Fitting a nanobody to a DUF5615 family PIN-like protein

How do you grip a surface that is both greasy and charged? This site on a DUF5615 family PIN-like protein from the Terrabacteria group mixes helical leucines with aspartates, glutamates and arginines. A binder has to cover the hydrocarbon without leaving the charged groups short of partners.

The target sequence: MLRLLSDENFNGDIVRGLFLRQPDLDLVRVQDVGLRKVDDQAILDWAANNERILLTHDRATMPDFAYERLARGEQMAGLFVVNDRMPVRQVIDELLLLIDCSEQPEWKGVVLYLPL

The starting nanobody: QVQLVESGGGLVQPGGSLRLSCAASGSLSSYAAYGWYRQAPGKQRELVAHIIGDRITKYADSVKGRFTISRDNAKNTVYLQMNSLKPEDTAVYYCNERRRVVVGGGYSSGSLYESWGQGTQVTVSS

Here is the predicted structure of the unmutated complex.
């Protein structure tokens, strides 16, 4: 089971649909852990310290911050960059594939883009 | 439920190569993972490599750089190319399919399902 964190602007329909399909999903939202309106680097720090893969739609800046962390030798549990124009059902199907068929350590230091 | 049949195992000298094949009874799914696992005598079954969906590949550290997993959708077959074989690679190798199966429609919860082949023996010995 993957341990996930969604950032504040991550589409709530995706999160709700994931929980409908996987009620025991281990996903927390940034806004639910007291990180509302916190900058991207602080979100990445929190995700790393809590061993959570970050879900984001921010393809413009979040990957650059993640790569900068890796270049400094800092930890990252993983980053899934989800194109915000994907059909919600396709995102849910692709995320469930990853949740069902991969293990948490496989994503350490990895930036992955969806669609797959 | 797909049936999986492994082939290509055998006896090979250290440093040699083998290619394992896993023939599926039906079409490979883009929403499944296909994996190769191995089990040596007295040890637990361990993941060697898997391919998630069409192109995401992951490898155990012990085989990284030596083994390559691939899939051929036209032939409904998953391959494991094993190079630079070592005695510690000796094991029975199993093919696996892992997928979610949803009964009914919509966003209802599905069940995770696994299918296993019968295994093929790989022996690396001088």
């Amino acid at each position: 089971m993957l341990r996930l964190l969604s950032d504040e602007n991550f589409n709530g329909d995706i999160v709700r649909g994931l929980f409908l399909r996987q009620p025991d999903l281990d996903l927390v939202r940034v806004q639910d852990v007291g990180l509302r309106k916190v900058d991207d680097q602080a979100i990445l720090d929190w995700a790393a310290n809590n061993e959570r893969i970050l879900l984001t739609h921010d393809r413009a800046t979040m990957p650059d911050f993640a790569y900068e962390r890796l270049a400094r030798g800092e930890q990252m549990a993983g980053l899934f960059v989800v194109n915000d124009r994907m059909p919600v059902r396709q995102v849910i199907d692709e995320l469930l594939l990853l949740i069902d068929c991969s293990e948490q350590p496989e994503w350490k230091g990895v930036v992955l883009y969806l669609p797959l | 439920q797909v049936q999986l049949v492994e082939s290509g195992g055998g006896l090979v000298q250290p440093g040699g190569s083998l290619r394992l094949s896993c023939a599926a009874s039906g079409s490979l799914s883009s929403y499944a993972a296909y994996g190769w696992y191995r089990q040596a005598p007295g040890k637990q079954r361990e993941l060697v490599a898997h391919i998630i969906g069409d192109r995401i590949t992951k490898y155990a550290d012990s085989v990284k750089g030596r083994f390559t997993i691939s899939r051929d959708n036209a032939k409904n077959t998953v391959y494991l190319q094993m190079n630079s074989l070592k005695p510690e690679d000796t094991a029975v190798y199993y093919c696996n399919e892992r997928r979610r199966v949803v009964v009914g429609g919509g966003y209802s919860s599905g069940s995770l399902y696994e299918s296993w082949g019968q295994g093929t023996q790989v022996t690396v010995s001088s």

Residues are numbered sequentially along each chain, not by an antibody scheme. Every structure and binding effect here is computed rather than measured. Each variant is built on the best design so far, called the reference.

Changing A to L at position 32 sharply reduces predicted binding. This CDR1 alanine only grazes target L97, and with leucine the complex cannot be placed reliably. There may be too little room for the larger side chain.

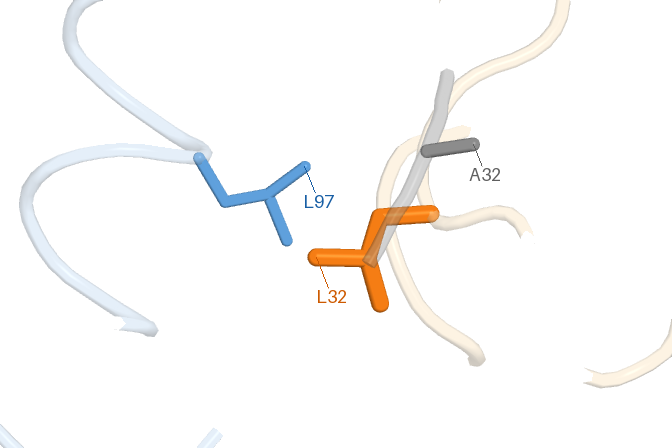
A to L at position 32, laid onto the earlier pose near target L97, with the old side chain gray, the new one orange and the target blue. In every panel, a dashed line is a polar contact in that particular model; the discussion ignores those that don't recur across predictions.

Next come R to S at position 100 and Y to W at position 107, predicted to bind far more loosely than the reference. In CDR3, R100 forms a salt bridge with target D100, lies against L96, and hydrogen bonds to Q22 and the R21 backbone. Serine reaches only D100. Either ring at 107 rests on target L20, so the lost arginine network is the likelier cause.

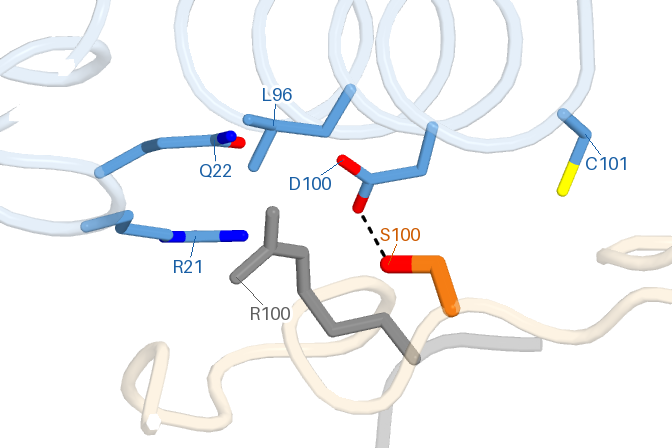
R to S at position 100, with target R21, Q22, L96 and D100.

The predicted outcome of K to Y at position 58 with V to A at position 103 is an improvement, and both mutations carry forward. The CDR2 lysine lies against target E106 and W107 and hydrogen bonds to the E106 backbone, while tyrosine keeps only the packing against E106. Position 103 in CDR3 makes no lasting contact either way, so the contacts do not explain the gain.

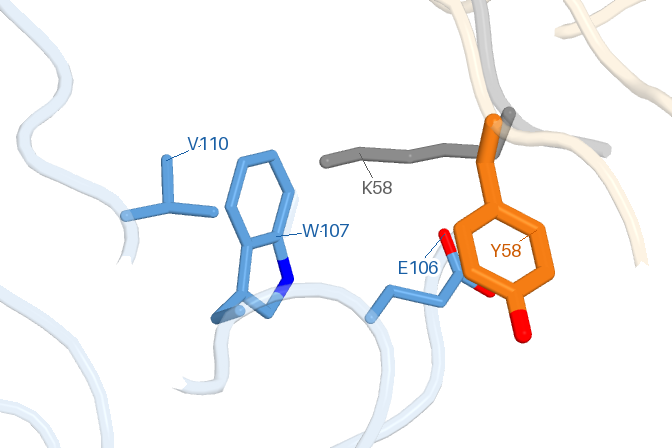
K to Y at position 58, with target E106, W107 and V110.

If L to F at position 112 is introduced, the target is expected to find a much looser partner. The CDR3 leucine sits against target D100, which phenylalanine hardly reaches, and binder I52 loses target C101. The rigid ring may fit poorly where a branched chain sits comfortably.

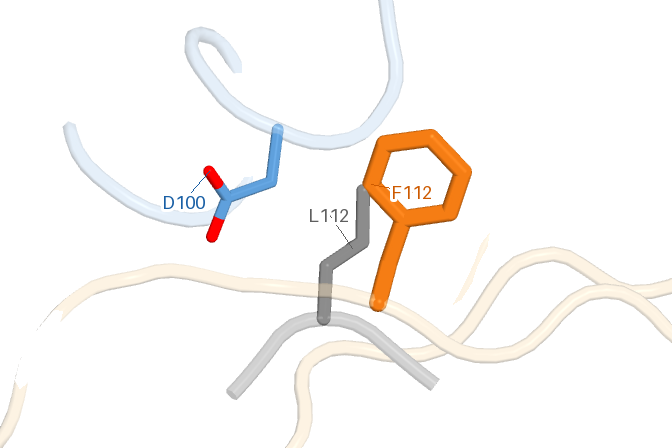
L to F at binder position 112, beside target D100.

For I to P at position 52 with I to V at position 56, modelled binding is far weaker. These CDR2 isoleucines cover a largely nonpolar patch: I52 meets target L97, C101 and S102, and I56 meets target W107, L112 and L116. The variant has no dependable binding geometry, perhaps because both side chains shrink and proline constrains the backbone.

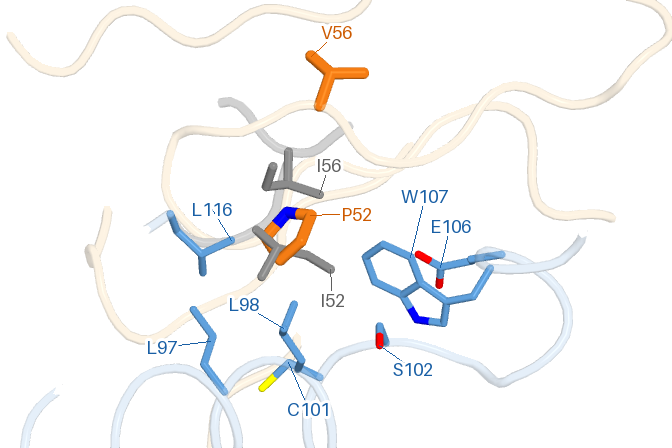
I to P at position 52 and I to V at position 56, with target L97, C101, W107 and L116.

In this binder, G to L at position 53 greatly reduces computed binding. The CDR2 glycine skims target L97, whereas leucine presses against both L97 and L116. Contacts change elsewhere too: the framework gains target E103 and E106, but binder Y31, I52 and R100 lose their links to target D93, C101 and the R21 backbone, respectively. The added bulk seems to unseat existing interactions.

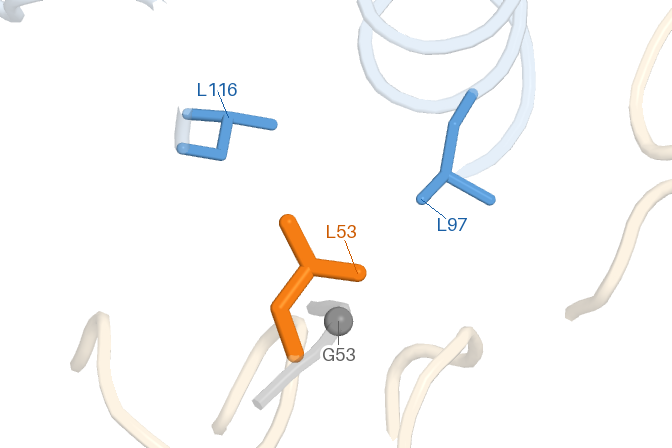
G to L at position 53, with target L97 and L116.

Now take G to Y at position 106 and S to R at position 109, predicted to bind more tightly and kept in the new reference. Where glycine has no stable contact, tyrosine lies against target R21, R89 and D93 and hydrogen bonds to all three, reaching R89 at its backbone. Position 109 trades target R21 for P23. Nearby in CDR3, Y107 gains target G17 and L20, and G110 forms a backbone-to-backbone hydrogen bond with target R21. A ring with a polar tip plausibly suits these charged residues, though the two mutations cannot be separated.

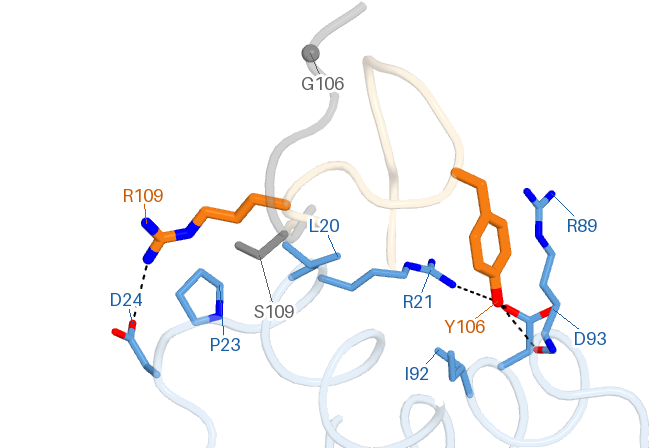
G to Y at position 106 and S to R at position 109, with the old binder laid onto the new pose near target R21, P23, R89 and D93.

The computed result of Y to I at position 31 with R to L at position 100 is a large loss. In CDR1, isoleucine gives up tyrosine's contact with target D93 and merely brushes L97. Leucine cannot replace arginine's hydrogen bonds or its salt bridge to target D100, and binder Y106 also loses its hydrogen bonds to target R21.

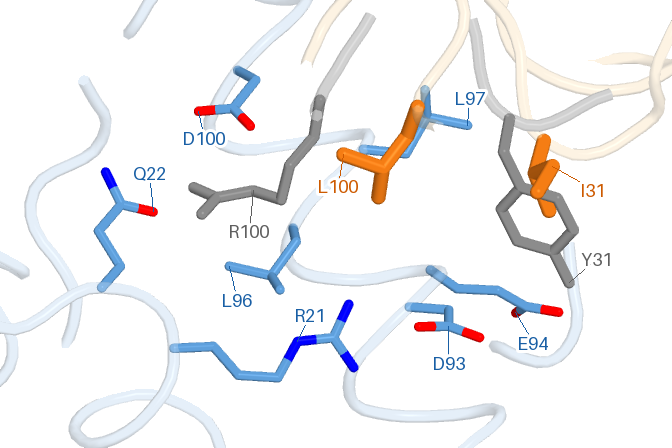
Y to I at position 31 and R to L at position 100, with target R21, D93, L97 and D100.

With Y to F at position 58, the nanobody becomes a tighter predicted partner and the new reference. Without its hydroxyl, the ring contacts target W107 as well as E106. Binder I56 also reaches W107, and binder R98 gains a hydrogen bond to the target's D100 backbone. This lone mutation suggests that a plain nonpolar ring settles better beside the tryptophan.

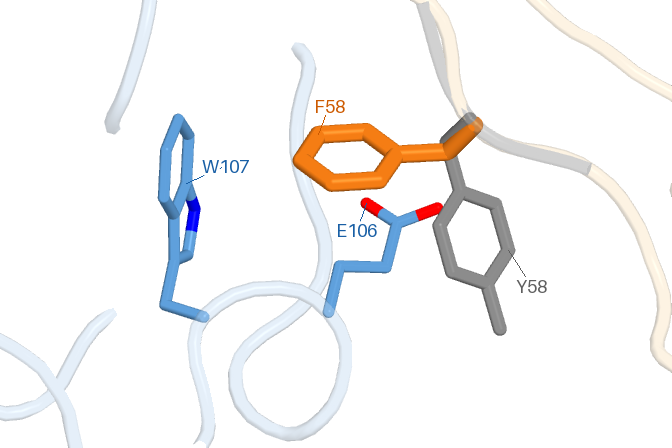
Y to F at position 58, with target E106 and W107.

For F to Y at position 58 with Y to W at position 106, expected binding is weaker than the reference's. Binder positions 56 and 58 both lose target W107. Tryptophan keeps much of tyrosine's network and adds target I92, but lacks the side-chain hydrogen bonds to R21 and the R89 backbone. Restoring the hydroxyl at 58 could explain the loss by itself.

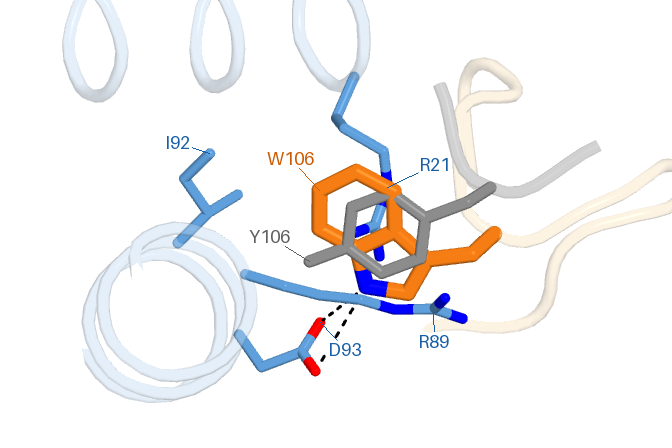
Y to W at position 106, with target R21, R89, I92 and D93.

Combining I to S at position 52 with G to A at position 110 cuts predicted binding steeply. No trustworthy pose emerges. Small, polar serine presumably cannot cover target L97 and C101, while alanine may disturb the backbone hydrogen bond to target R21.

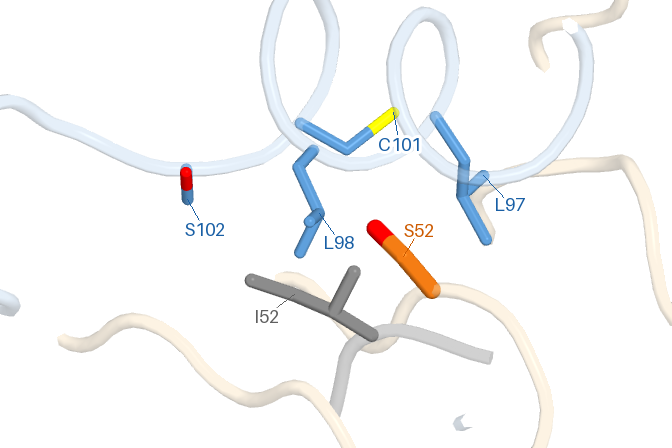
I to S at position 52, with target L97, L98, C101 and S102.

At the same sites come I to W at position 52 and G to D at position 110, predicted to bind far more loosely. Tryptophan reaches target L98, E106 and W107, and aspartate swaps glycine's backbone bond for a salt bridge with target R21. However, the whole binder shifts, and its Y31, A33 and F58 lose target D93, C101 and W107, respectively. The new contacts apparently do not repay that displacement.

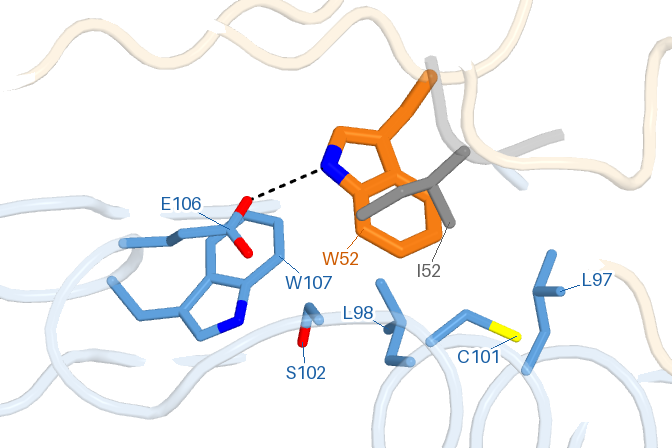
I to W at position 52, with target L97, L98, C101, E106 and W107.

The modelled outcome of F to P at position 58 with Y to F at position 106 is a heavy loss. Proline touches target W107 and V110 but leaves E106, and binder I56 loses target W107 and L116. Phenylalanine at 106 keeps the backbone bond to target R21 but has no hydroxyl for the other hydrogen bonds. Either mutation could be responsible.

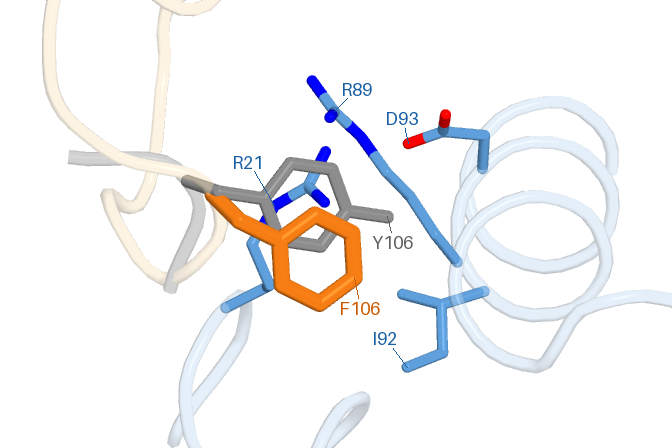
Y to F at position 106, with target R21, R89, I92 and D93.

If A to K at position 33 and S to E at position 108 are introduced, predicted binding is about the same, and neither is kept. Both residues at CDR1 position 33 contact target C101, and both at CDR3 position 108 only skirt target L20 and R21. A new salt bridge between binder R109 and target D24 brings no evident net benefit.

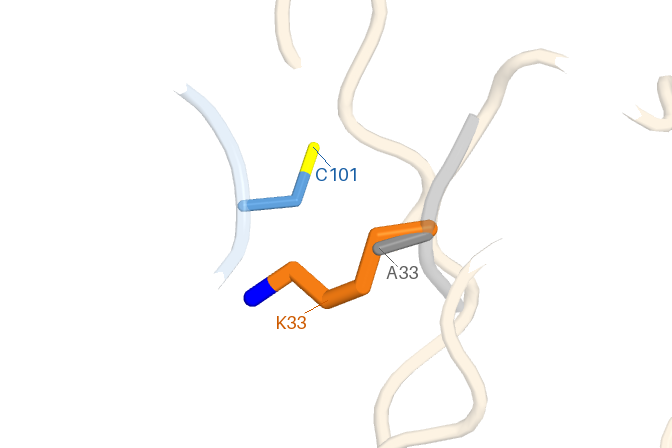
A to K at position 33, beside target C101.

For F to K at position 58 with G to A at position 110, computed binding is much weaker. Lysine holds on to target E106 but loses W107, and alanine loses the backbone bond to target R21. Glycine may allow a loop shape that other residues resist, although its effect is not isolated.

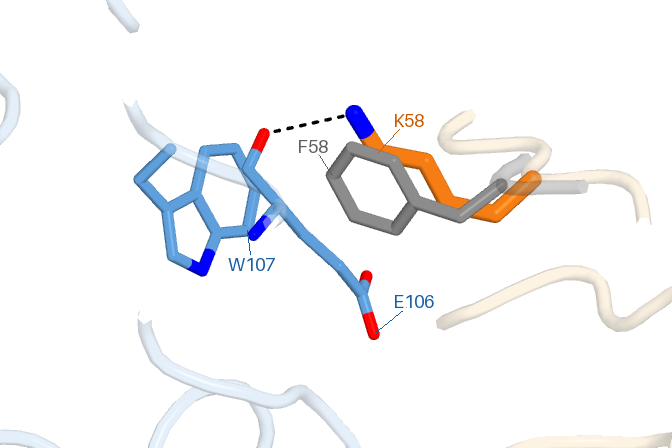
F to K at position 58, with target E106 and W107.

Together, R to F at position 100 and R to Q at position 109 strongly reduce predicted binding. Phenylalanine lies against target L96 and D100 but cannot pair with the aspartate's charge. Position 109 moves from target P23 to R21, while binder Y106 loses its hold on R21. Packing alone seems a poor substitute for the polar network.

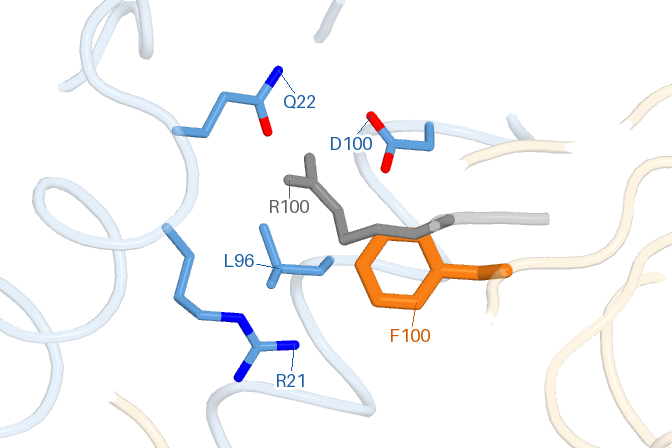
R to F at position 100, with target R21, Q22, L96 and D100.

Consider Y to W at position 31, predicted to be about level with the reference and not carried forward. The larger ring keeps target D93 and adds E94, while binder Y107 loses target I92. The changes may simply offset each other.

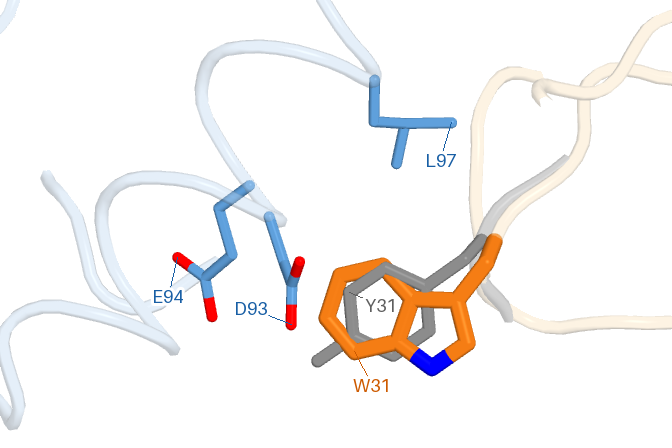
Y to W at position 31, with target D93, E94 and L97.

The best design overall carries K to F at position 58, V to A at position 103, G to Y at position 106 and S to R at position 109. Its interface is modelled with confidence, and its predicted binding is far better than the starting nanobody's.

Its sequence: QVQLVESGGGLVQPGGSLRLSCAASGSLSSYAAYGWYRQAPGKQRELVAHIIGDRITFYADSVKGRFTISRDNAKNTVYLQMNSLKPEDTAVYYCNERRRVVAGGYYSRGSLYESWGQGTQVTVSS

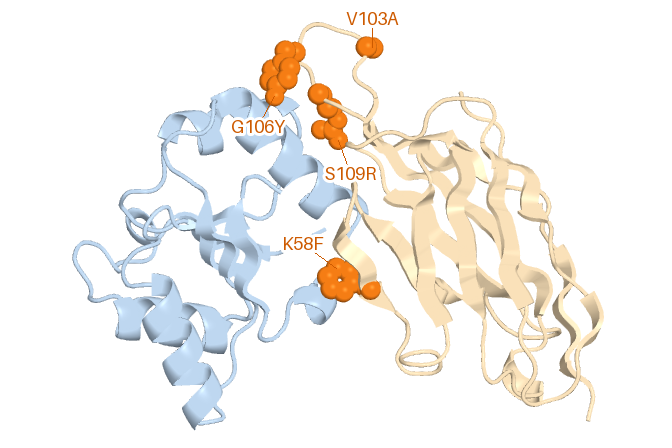
The whole final complex, with the target pale blue, the binder pale orange and side chains that differ from the start as orange spheres.

Against this target, the predictions favor a nonpolar CDR2: isoleucines at 52 and 56 over target L97, C101 and L116, and phenylalanine at 58 beside target W107. In CDR3 they favor arginine at 100 to pair with target D100, tyrosine at 106 among target R21, R89 and D93 (introduced together with arginine at 109), and glycine at 110 against the target's R21 backbone. Binder positions 33 and 108 appear tolerant, and 31 accepts another aromatic ring. The predictions argue against extra bulk at binder positions 32, 53 and 112, and against variants that replace I52, R100 or G110, even when they offer new contacts.